Design review of a minibinder against bacterial S-adenosylmethionine decarboxylase proenzyme

Target sequence: MIFGTHLLMELHGCPADRLVDVEWVRRLMLEAVRVAGGTYVTDVFHHFAPLGVSGVIVIAESHATVHTWPEHGYAAVDVFTCGAAFQHDVFVEMMRAGLVADRVQTRVLSRGDEG

Starting binder sequence: YNERDKSVGEIKLIVLIKKEMKGNANEKTYQRAVKIYKEVRAEARGEKDKLRILDKRMNKYLKELRKAYKAAQ

Predicted structure:
């Protein structure tokens, strides 16, 4: 029995101006979650010194998070969802295009594997 | 012009239309793409320059989808 899935994204080569902008990152992730089929509950996004953005979206299916390192052109994104309805392909392409990543790596992990 | 000049709404539209185009091209797929376009257009309401660019790009994508539908017949 699988309780959920965990999509992990590594985004490289992102322009710093996209990674420093809290409102851009928030708006992008909210729309990416929505179009992928997530049910929004609440969110917190923060600009961290010196440059990065950290954010969490709570969805009925669990959560999505982001942390950016503009100084390295890098962002780490994850989505944990229960059930199979969340469209990973749509979410991944939204984040790639919106952060203008030149390289994206993904992993999908099963959570709650009974055996 | 590059991906850095697109709004979130424009990115959403391109992503959703491309996903629909990967399926079977038909009248229903075209109608779904039009619905997505209208939703994204409503998000840009009152932004005259963004609407002009959005409309120009979307007419191109919808024309391509319609061509693919007709070619598959």
């Amino acid at each position: 029995m699988i309780f959920g899935t965990h999509l992990l994204m590594e985004l490289h080569g992102c322009p710093a101006d996209r990674l420093v902008d809290v409102e851009w990152v928030r708006r992008l992730m909210l729309e990416a979650v929505r179009v992928a089929g997530g049910t929004y509950v609440t969110d917190v996004f923060h600009h961290f010194a010196p440059l990065g953005v950290s954010g969490v979206i709570v969805i009925a299916e669990s959560h999505a998070t982001v942390h950016t390192w503009p100084e390295h052109g890098y962002a780490a994104v994850d989505v944990f969802t229960c059930g199979a309805a969340f469209q990973h392909d749509v979410f991944v392409e939204m984040m790639r295009a919106g952060l203008v990543a030149d390289r994206v790596q993904t992993r999908v992990l099963s959570r709650g594997d009974e055996g | 012009y590059n991906e850095r000049d697109k709004s979130v709404g424009e990115i959403k539209l391109i992503v959703l239309i491309k996903k629909e185009m990967k399926g079977n091209a038909n009248e229903k797929t075209y109608q779904r793409a039009v619905k997505i376009y209208k939703e994204v257009r409503a998000e840009a309401r009152g932004e005259k320059d963004k609407l002009r660019i959005l409309d120009k790009r979307m007419n191109k994508y919808l024309k391509e989808l319609r061509k693919a539908y007709k070619a598959a017949q």

All structures and binding changes described here were computed, and none was observed in an experiment.

Design 1. The V8I, L13F variant's affinity for the target was estimated to be higher than that of the starting design. Binder Val8, in the first helix, lay against the target's Trp24, Arg27, Leu28 and Glu31, and Ile8 kept the same neighbours. Its extra carbon may have filled this largely nonpolar patch more fully. Position 13 made no steady target contact as either residue, but the two replacements were not separated. Both were carried forward.

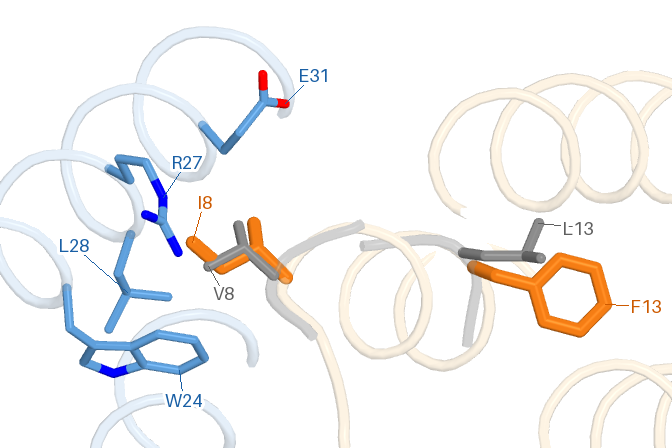
V8I and L13F near target Trp24, Arg27, Leu28 and Glu31, with old side chains in gray, new ones in orange and target residues in blue. Only one of the repeated predictions is pictured each time, with dashes for its possible hydrogen bonds; a bond that most other predictions lack is treated as absent in the text.

Design 2. Together, I11Y, V15H and K18N were predicted to impair binding severely relative to the best design so far. Binder Ile11 had rested on the target's Trp24, Met94 and Ala97, and Val15 on its Val90, Glu93 and Met94, while Lys18 only grazed Glu93. The variant could not be placed reliably, so its contacts were unknown. Larger, more polar rings may have suited these nonpolar sites poorly. The replacements were dropped.

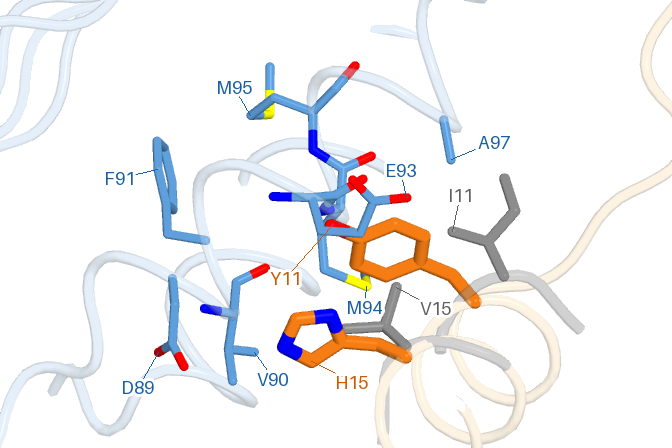
I11Y and V15H laid onto the earlier pose, near target Val90, Glu93, Met94 and Ala97.

Design 3. With E3Y, R4L and I11S, the complex was expected to form far less readily than with the best design so far. In the binder's opening loop, Glu3 had made a salt bridge with target Arg96. Binder Arg4 had paired with target Asp17, touched Pro15 and Val100, and made a backbone hydrogen bond to Arg18. No dependable pose emerged. Losing these charges, or the nonpolar bulk of binder Ile11, could have been responsible, and nothing was kept.

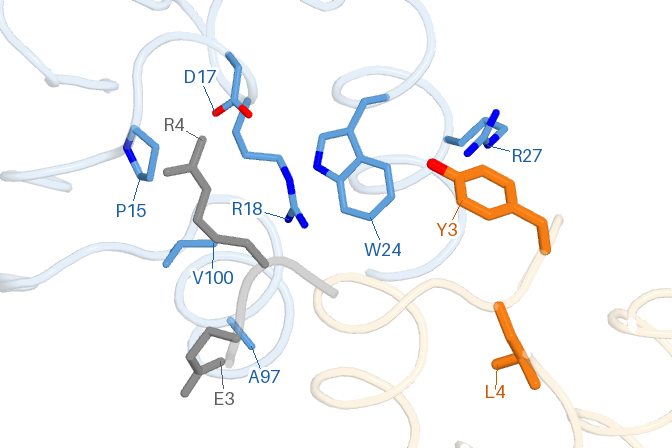
R4L and E3Y laid onto the earlier pose, near target Pro15, Asp17, Arg18 and Val100.

Design 4. With E3V, K12L and L16V in place, the modelled binding was far worse than for the best design so far. Binder Lys12 had paired with target Glu31 while lying along Val35 and Met94, and binder Leu16 had also covered Val35. The new arrangement was uncertain. Leucine could supply nonpolar surface but no charge, Val3 could not pair with target Arg96, and the shorter Val16 may have lost reach. The set was discarded.

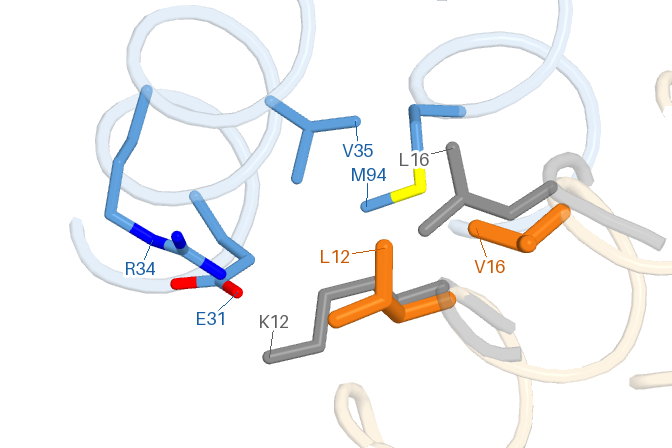
K12L and L16V beside target Glu31, Arg34, Val35 and Met94.

Design 5. The D5E, V15L, K18Y variant's affinity was estimated to be far lower than that of the best design so far, and its position on the target was unresolved. Binder Asp5 had only brushed target Arg18, and binder Lys18 had only brushed target Glu93. Binder Val15 had been more closely engaged, so crowding by a longer leucine against target Val90 and Met94 was one plausible cause. None of the replacements was retained.

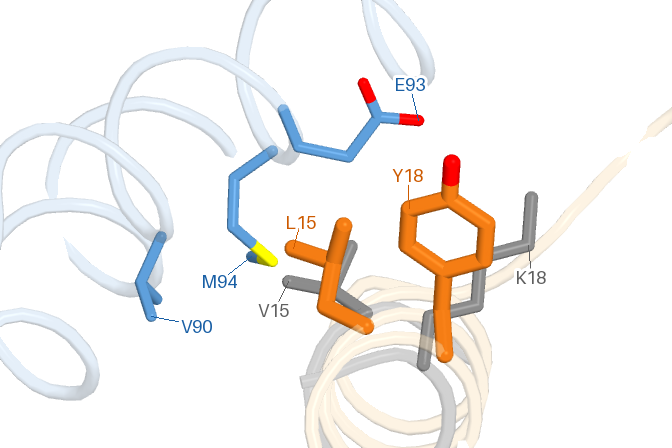
V15L and K18Y laid onto the earlier pose, beside target Val90, Glu93 and Met94.

Design 6. The combination of I8L, V15N and L16V was predicted to weaken binding greatly against the best design so far, and gave no trustworthy pose. All lay on the contacting face of the binder's first helix. Leucine changed the branching next to target Trp24 and Leu28, asparagine brought a polar amide to the site by Val90 and Met94, and valine shortened the side chain facing Val35. Any of these might have loosened the packing, and all were dropped.

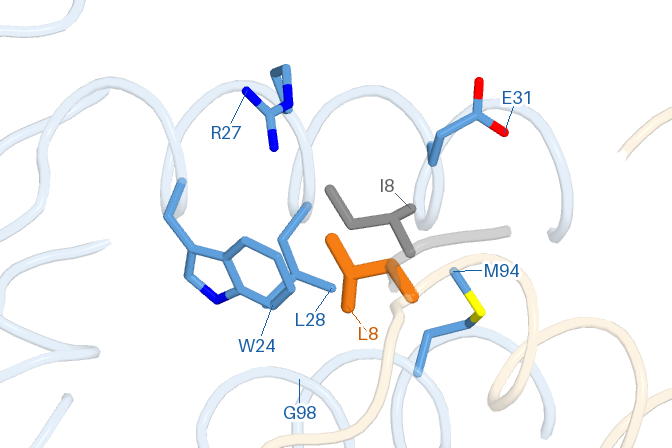
I8L laid onto the earlier pose, near target Trp24, Arg27, Leu28 and Glu31.

Design 7. After K6L, K50Y and L62M, the complex was expected to form more readily than with the best design so far. Binder Leu6, like the lysine before it, only skimmed the target's Arg18 and Trp24, although it removed a positive charge near that arginine. Positions 50 and 62, in the binder's third helix, had no steady target contact before or after. Binder Glu3 also came close to the like-charged target Glu93. The contacts did not explain the gain, but all three replacements were carried forward.

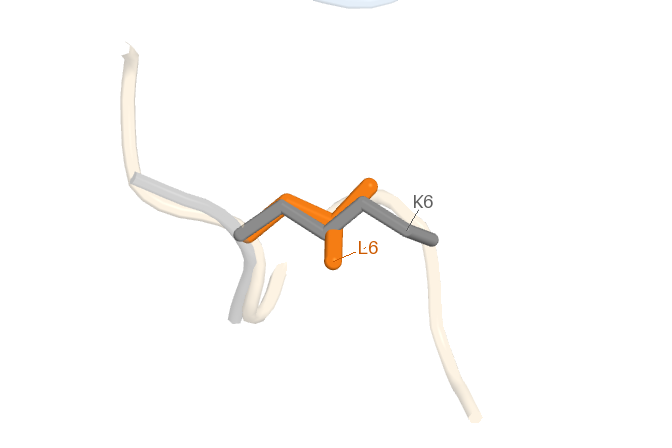
K6L, with no target residue close enough to be drawn.

Design 8. With R4K, F13Y and N59G in place, the target was predicted to be engaged worse than by the best design so far. Binder Lys4 kept the backbone hydrogen bond to target Arg18 and the contact with Val100, but lost arginine's salt bridge to Asp17 and its packing against Pro15. Binder positions 13 and 59 stayed clear of the target, though glycine could have destabilized the third helix. The cause was not isolated, and the set was dropped.

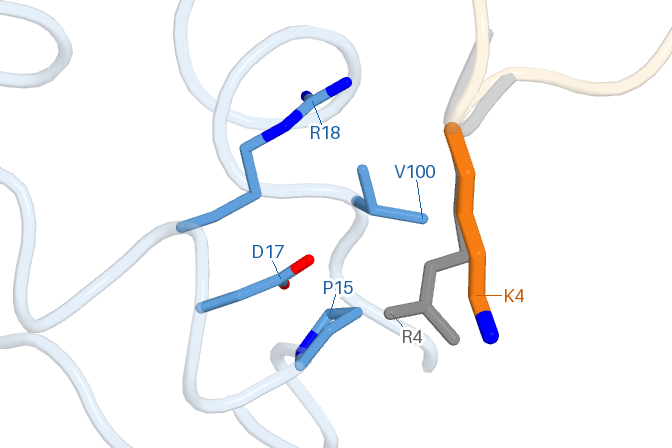
R4K beside target Pro15, Asp17, Arg18 and Val100.

Design 9. The R32K, L51K variant's affinity was estimated to be close to that of the best design so far. These positions, in the binder's second and third helices, made no steady contact with the target in either form. Binder Glu3 no longer sat near target Glu93, but relieving that like-charge approach brought no evident benefit. Neither replacement was kept.

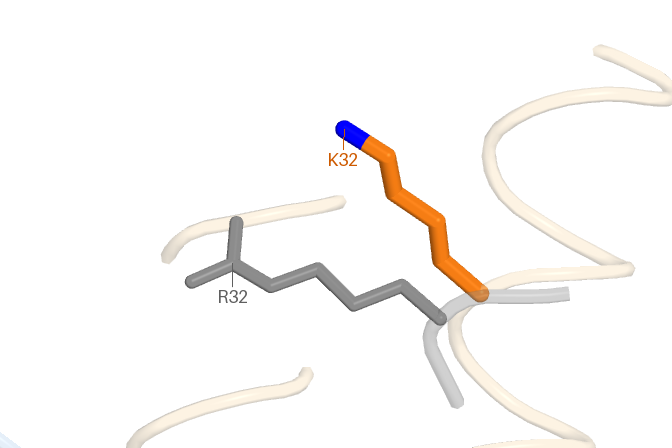
R32K, with the old binder laid onto the new pose and no target residue close enough to be drawn.

Design 10. Combined, R4H, I11H and K12S were predicted to impair binding heavily relative to the best design so far. Binder Arg4 and Lys12 had formed salt bridges with target Asp17 and Glu31, respectively, and binder Ile11 had lain against target Met94 and Ala97. No reliable complex was obtained. Histidine may have been too polar for position 11, and serine too short to cover target Val35 and Met94 as lysine had. The replacements were discarded.

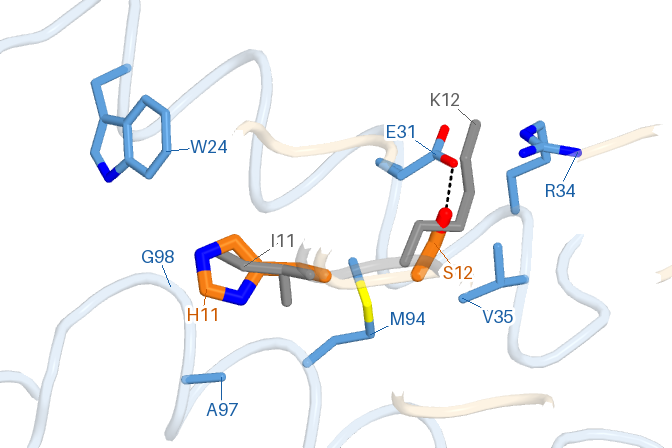
K12S and I11H near target Glu31, Val35, Met94 and Ala97.

Design 11. With G9N, Q31E and E64I, the complex was expected to form about as readily as with the best design so far. The replacements fell in the binder's first, second and third helices, respectively, and none of the old or new residues touched the target steadily. That was consistent with the lack of change, and the set was not carried forward.

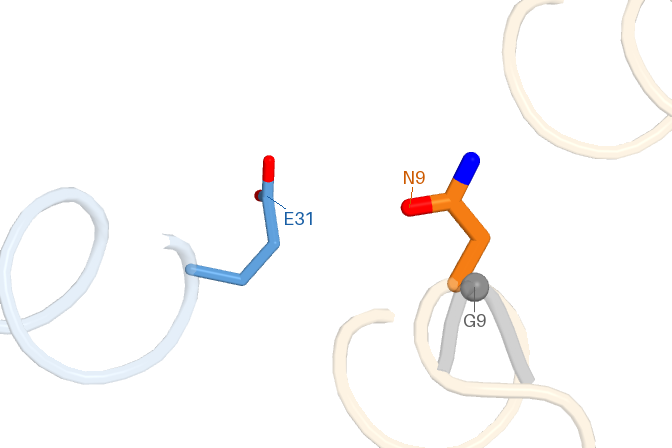
G9N near target Glu31.

Design 12. With I8L, K12Y and K19E in place, the computed binding was far worse than for the best design so far, and the pose was uncertain. Binder Lys19 had formed a hydrogen bond with target Gln87 and a salt bridge with Asp89, while resting on Val90. Glutamate would be expected to repel that aspartate. Binder Tyr12 also lacked the charge to pair with target Glu31, and Leu8 reshaped the side chain facing Trp24, so the charge reversal could not be blamed alone. Nothing was retained.

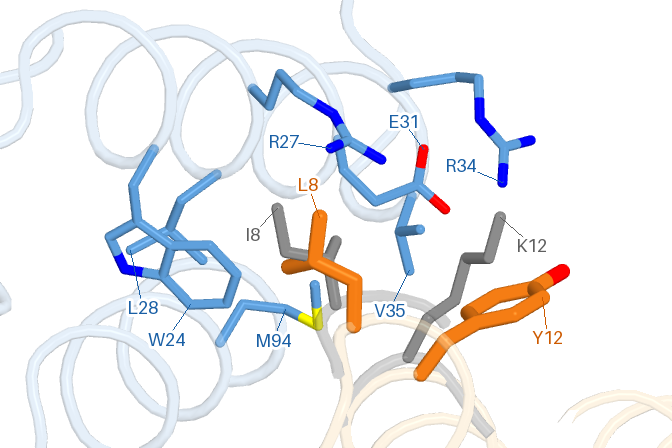
I8L and K12Y near target Trp24, Leu28, Glu31, Val35 and Met94.

Design 13. The E3R, V15I variant's affinity was estimated to be lower than that of the best design so far, with no dependable pose. Binder Glu3 had paired with target Arg96 while lying near Glu93, so arginine risked turning that attraction into repulsion. Binder Ile15 added a carbon where valine had met target Val90, Glu93 and Met94, and may have crowded them. Both replacements were dropped.

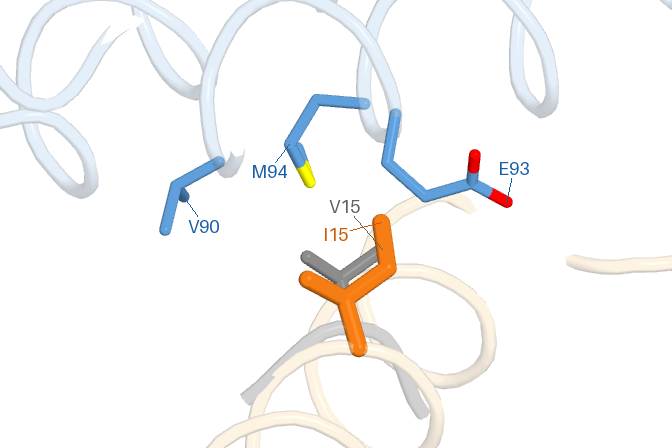
V15I beside target Val90, Glu93 and Met94.

Design 14. Together, R4K, G9N and G46S were predicted to improve binding over the best design so far. Binder Lys4 again gave up target Asp17 and Pro15 while holding Arg18 and Val100. Binder Asn9 lightly touched target Glu31, and Ser46, in a loop, made no steady contact. Elsewhere, binder Lys18 gained a salt bridge with target Glu93, which may have helped. Since R4K and G9N had appeared in designs 8 and 11 without a gain, neither could be credited alone, but the Asp17 pairing looked dispensable. All three were carried forward.

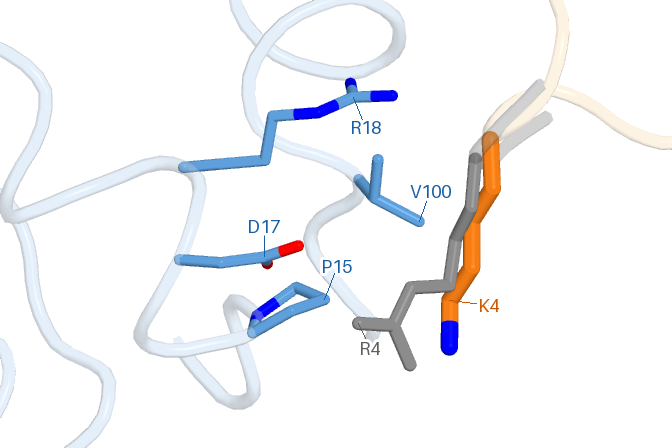
R4K beside target Pro15, Asp17, Arg18 and Val100.

Design 15. After K4R, N9Y and L16P, the complex was expected to form far less readily than with the best design so far, and could not be modelled with confidence. Arginine had already been accommodated at binder position 4, making it an unlikely cause. Proline, which lacks a backbone amide hydrogen, probably disrupted the first helix where Leu16 had met target Val35. A bulky Tyr9 near target Glu31 may also have interfered. The set was discarded.

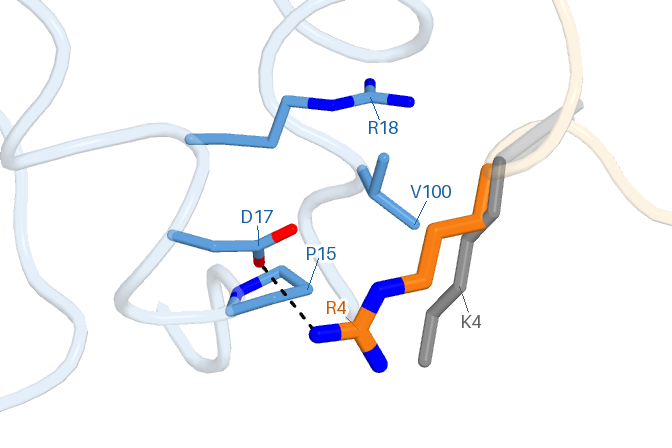
K4R beside target Pro15, Asp17, Arg18 and Val100.

Design 16. With I14L, M21F and Q31N in place, the target was predicted to be engaged about as well as by the best design so far. Binder positions 14 and 21 lay in the first helix and position 31 in the second, all without steady target contacts before or after. Each replacement preserved the residue's nonpolar or polar character, which may explain the tolerance. None was kept.

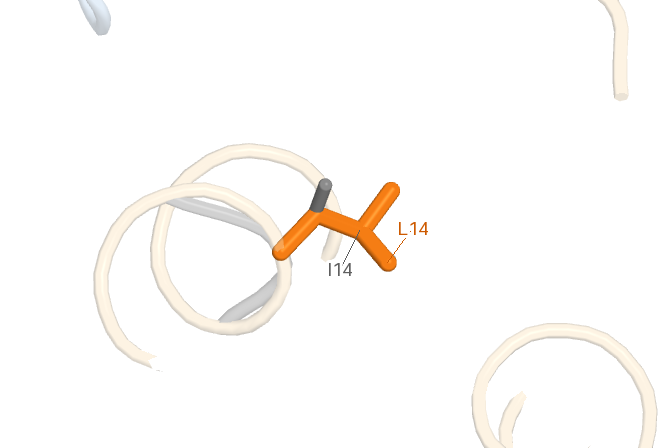
I14L, with no target residue close enough to be drawn.

Design 17. The Y37F variant's affinity was estimated to be higher than that of the best design so far. The replacement removed a hydroxyl from the binder's second helix, and neither ring made steady contact with the target. Binder Lys18, however, now packed against target Glu93 in addition to pairing with it. Altered packing within the binder may have adjusted the first helix, though that link was only an inference. Y37F was kept.

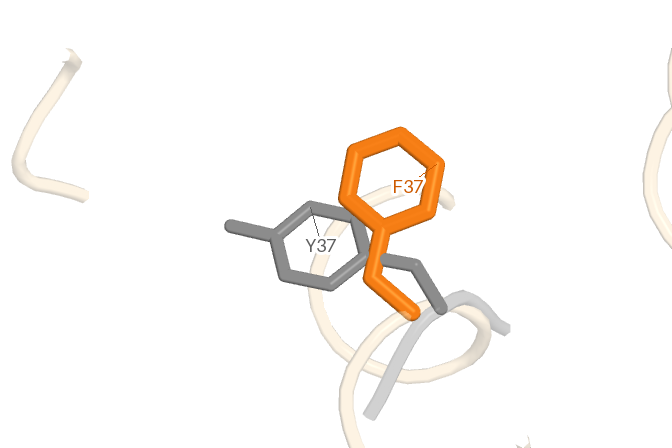
Y37F, with no target residue close enough to be drawn.

Design 17 was the best overall, carrying R4K, K6L, V8I, G9N, L13F, Y37F, G46S, K50Y and L62M. Its interface was modelled with confidence, and its predicted binding was far better than that of the starting design.

Final binder sequence: YNEKDLSINEIKFIVLIKKEMKGNANEKTYQRAVKIFKEVRAEARSEKDYLRILDKRMNKYMKELRKAYKAAQ

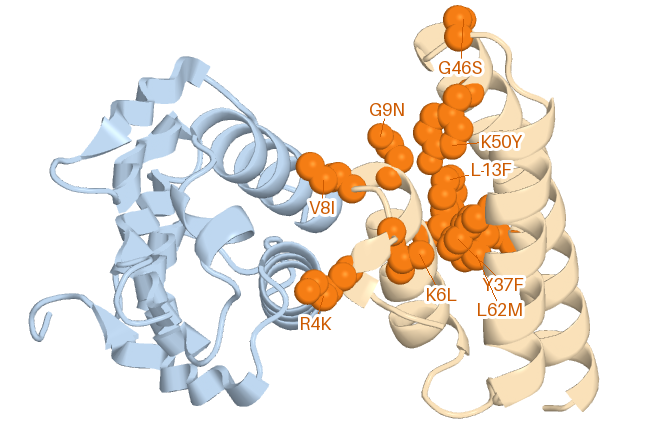
The final complex, with the target in pale blue, the binder in pale orange and side chains that differ from the start as orange spheres.

For this target, the predictions favored a binder helix presenting compact nonpolar side chains: Ile8 against the target's Trp24, Arg27, Leu28 and Glu31, Ile11 against Ala97, Val15 against Val90, Glu93 and Met94, and Leu16 against Val35. Binder Lys12 contributed packing on target Val35 and Met94, although its salt bridge to Glu31 was absent from the final model.

Around that core, they favored complementary charges, with binder Lys18 at target Glu93, Lys19 at Asp89 and Gln87, and Glu3 at Arg96. At binder position 4, either lysine or arginine maintained the backbone hydrogen bond to target Arg18 and the contact with Val100.

The predictions argued against polar or aromatic residues at binder positions 11 and 15, a larger residue at 15, loss of Lys12, charge reversal at 3 or 19, and proline in the contacting helix. These warnings all came from combined replacements and remained tentative for any single position. Positions away from the interface were more tolerant, and the only replacement tested alone, Y37F, gave its predicted gain from such a site.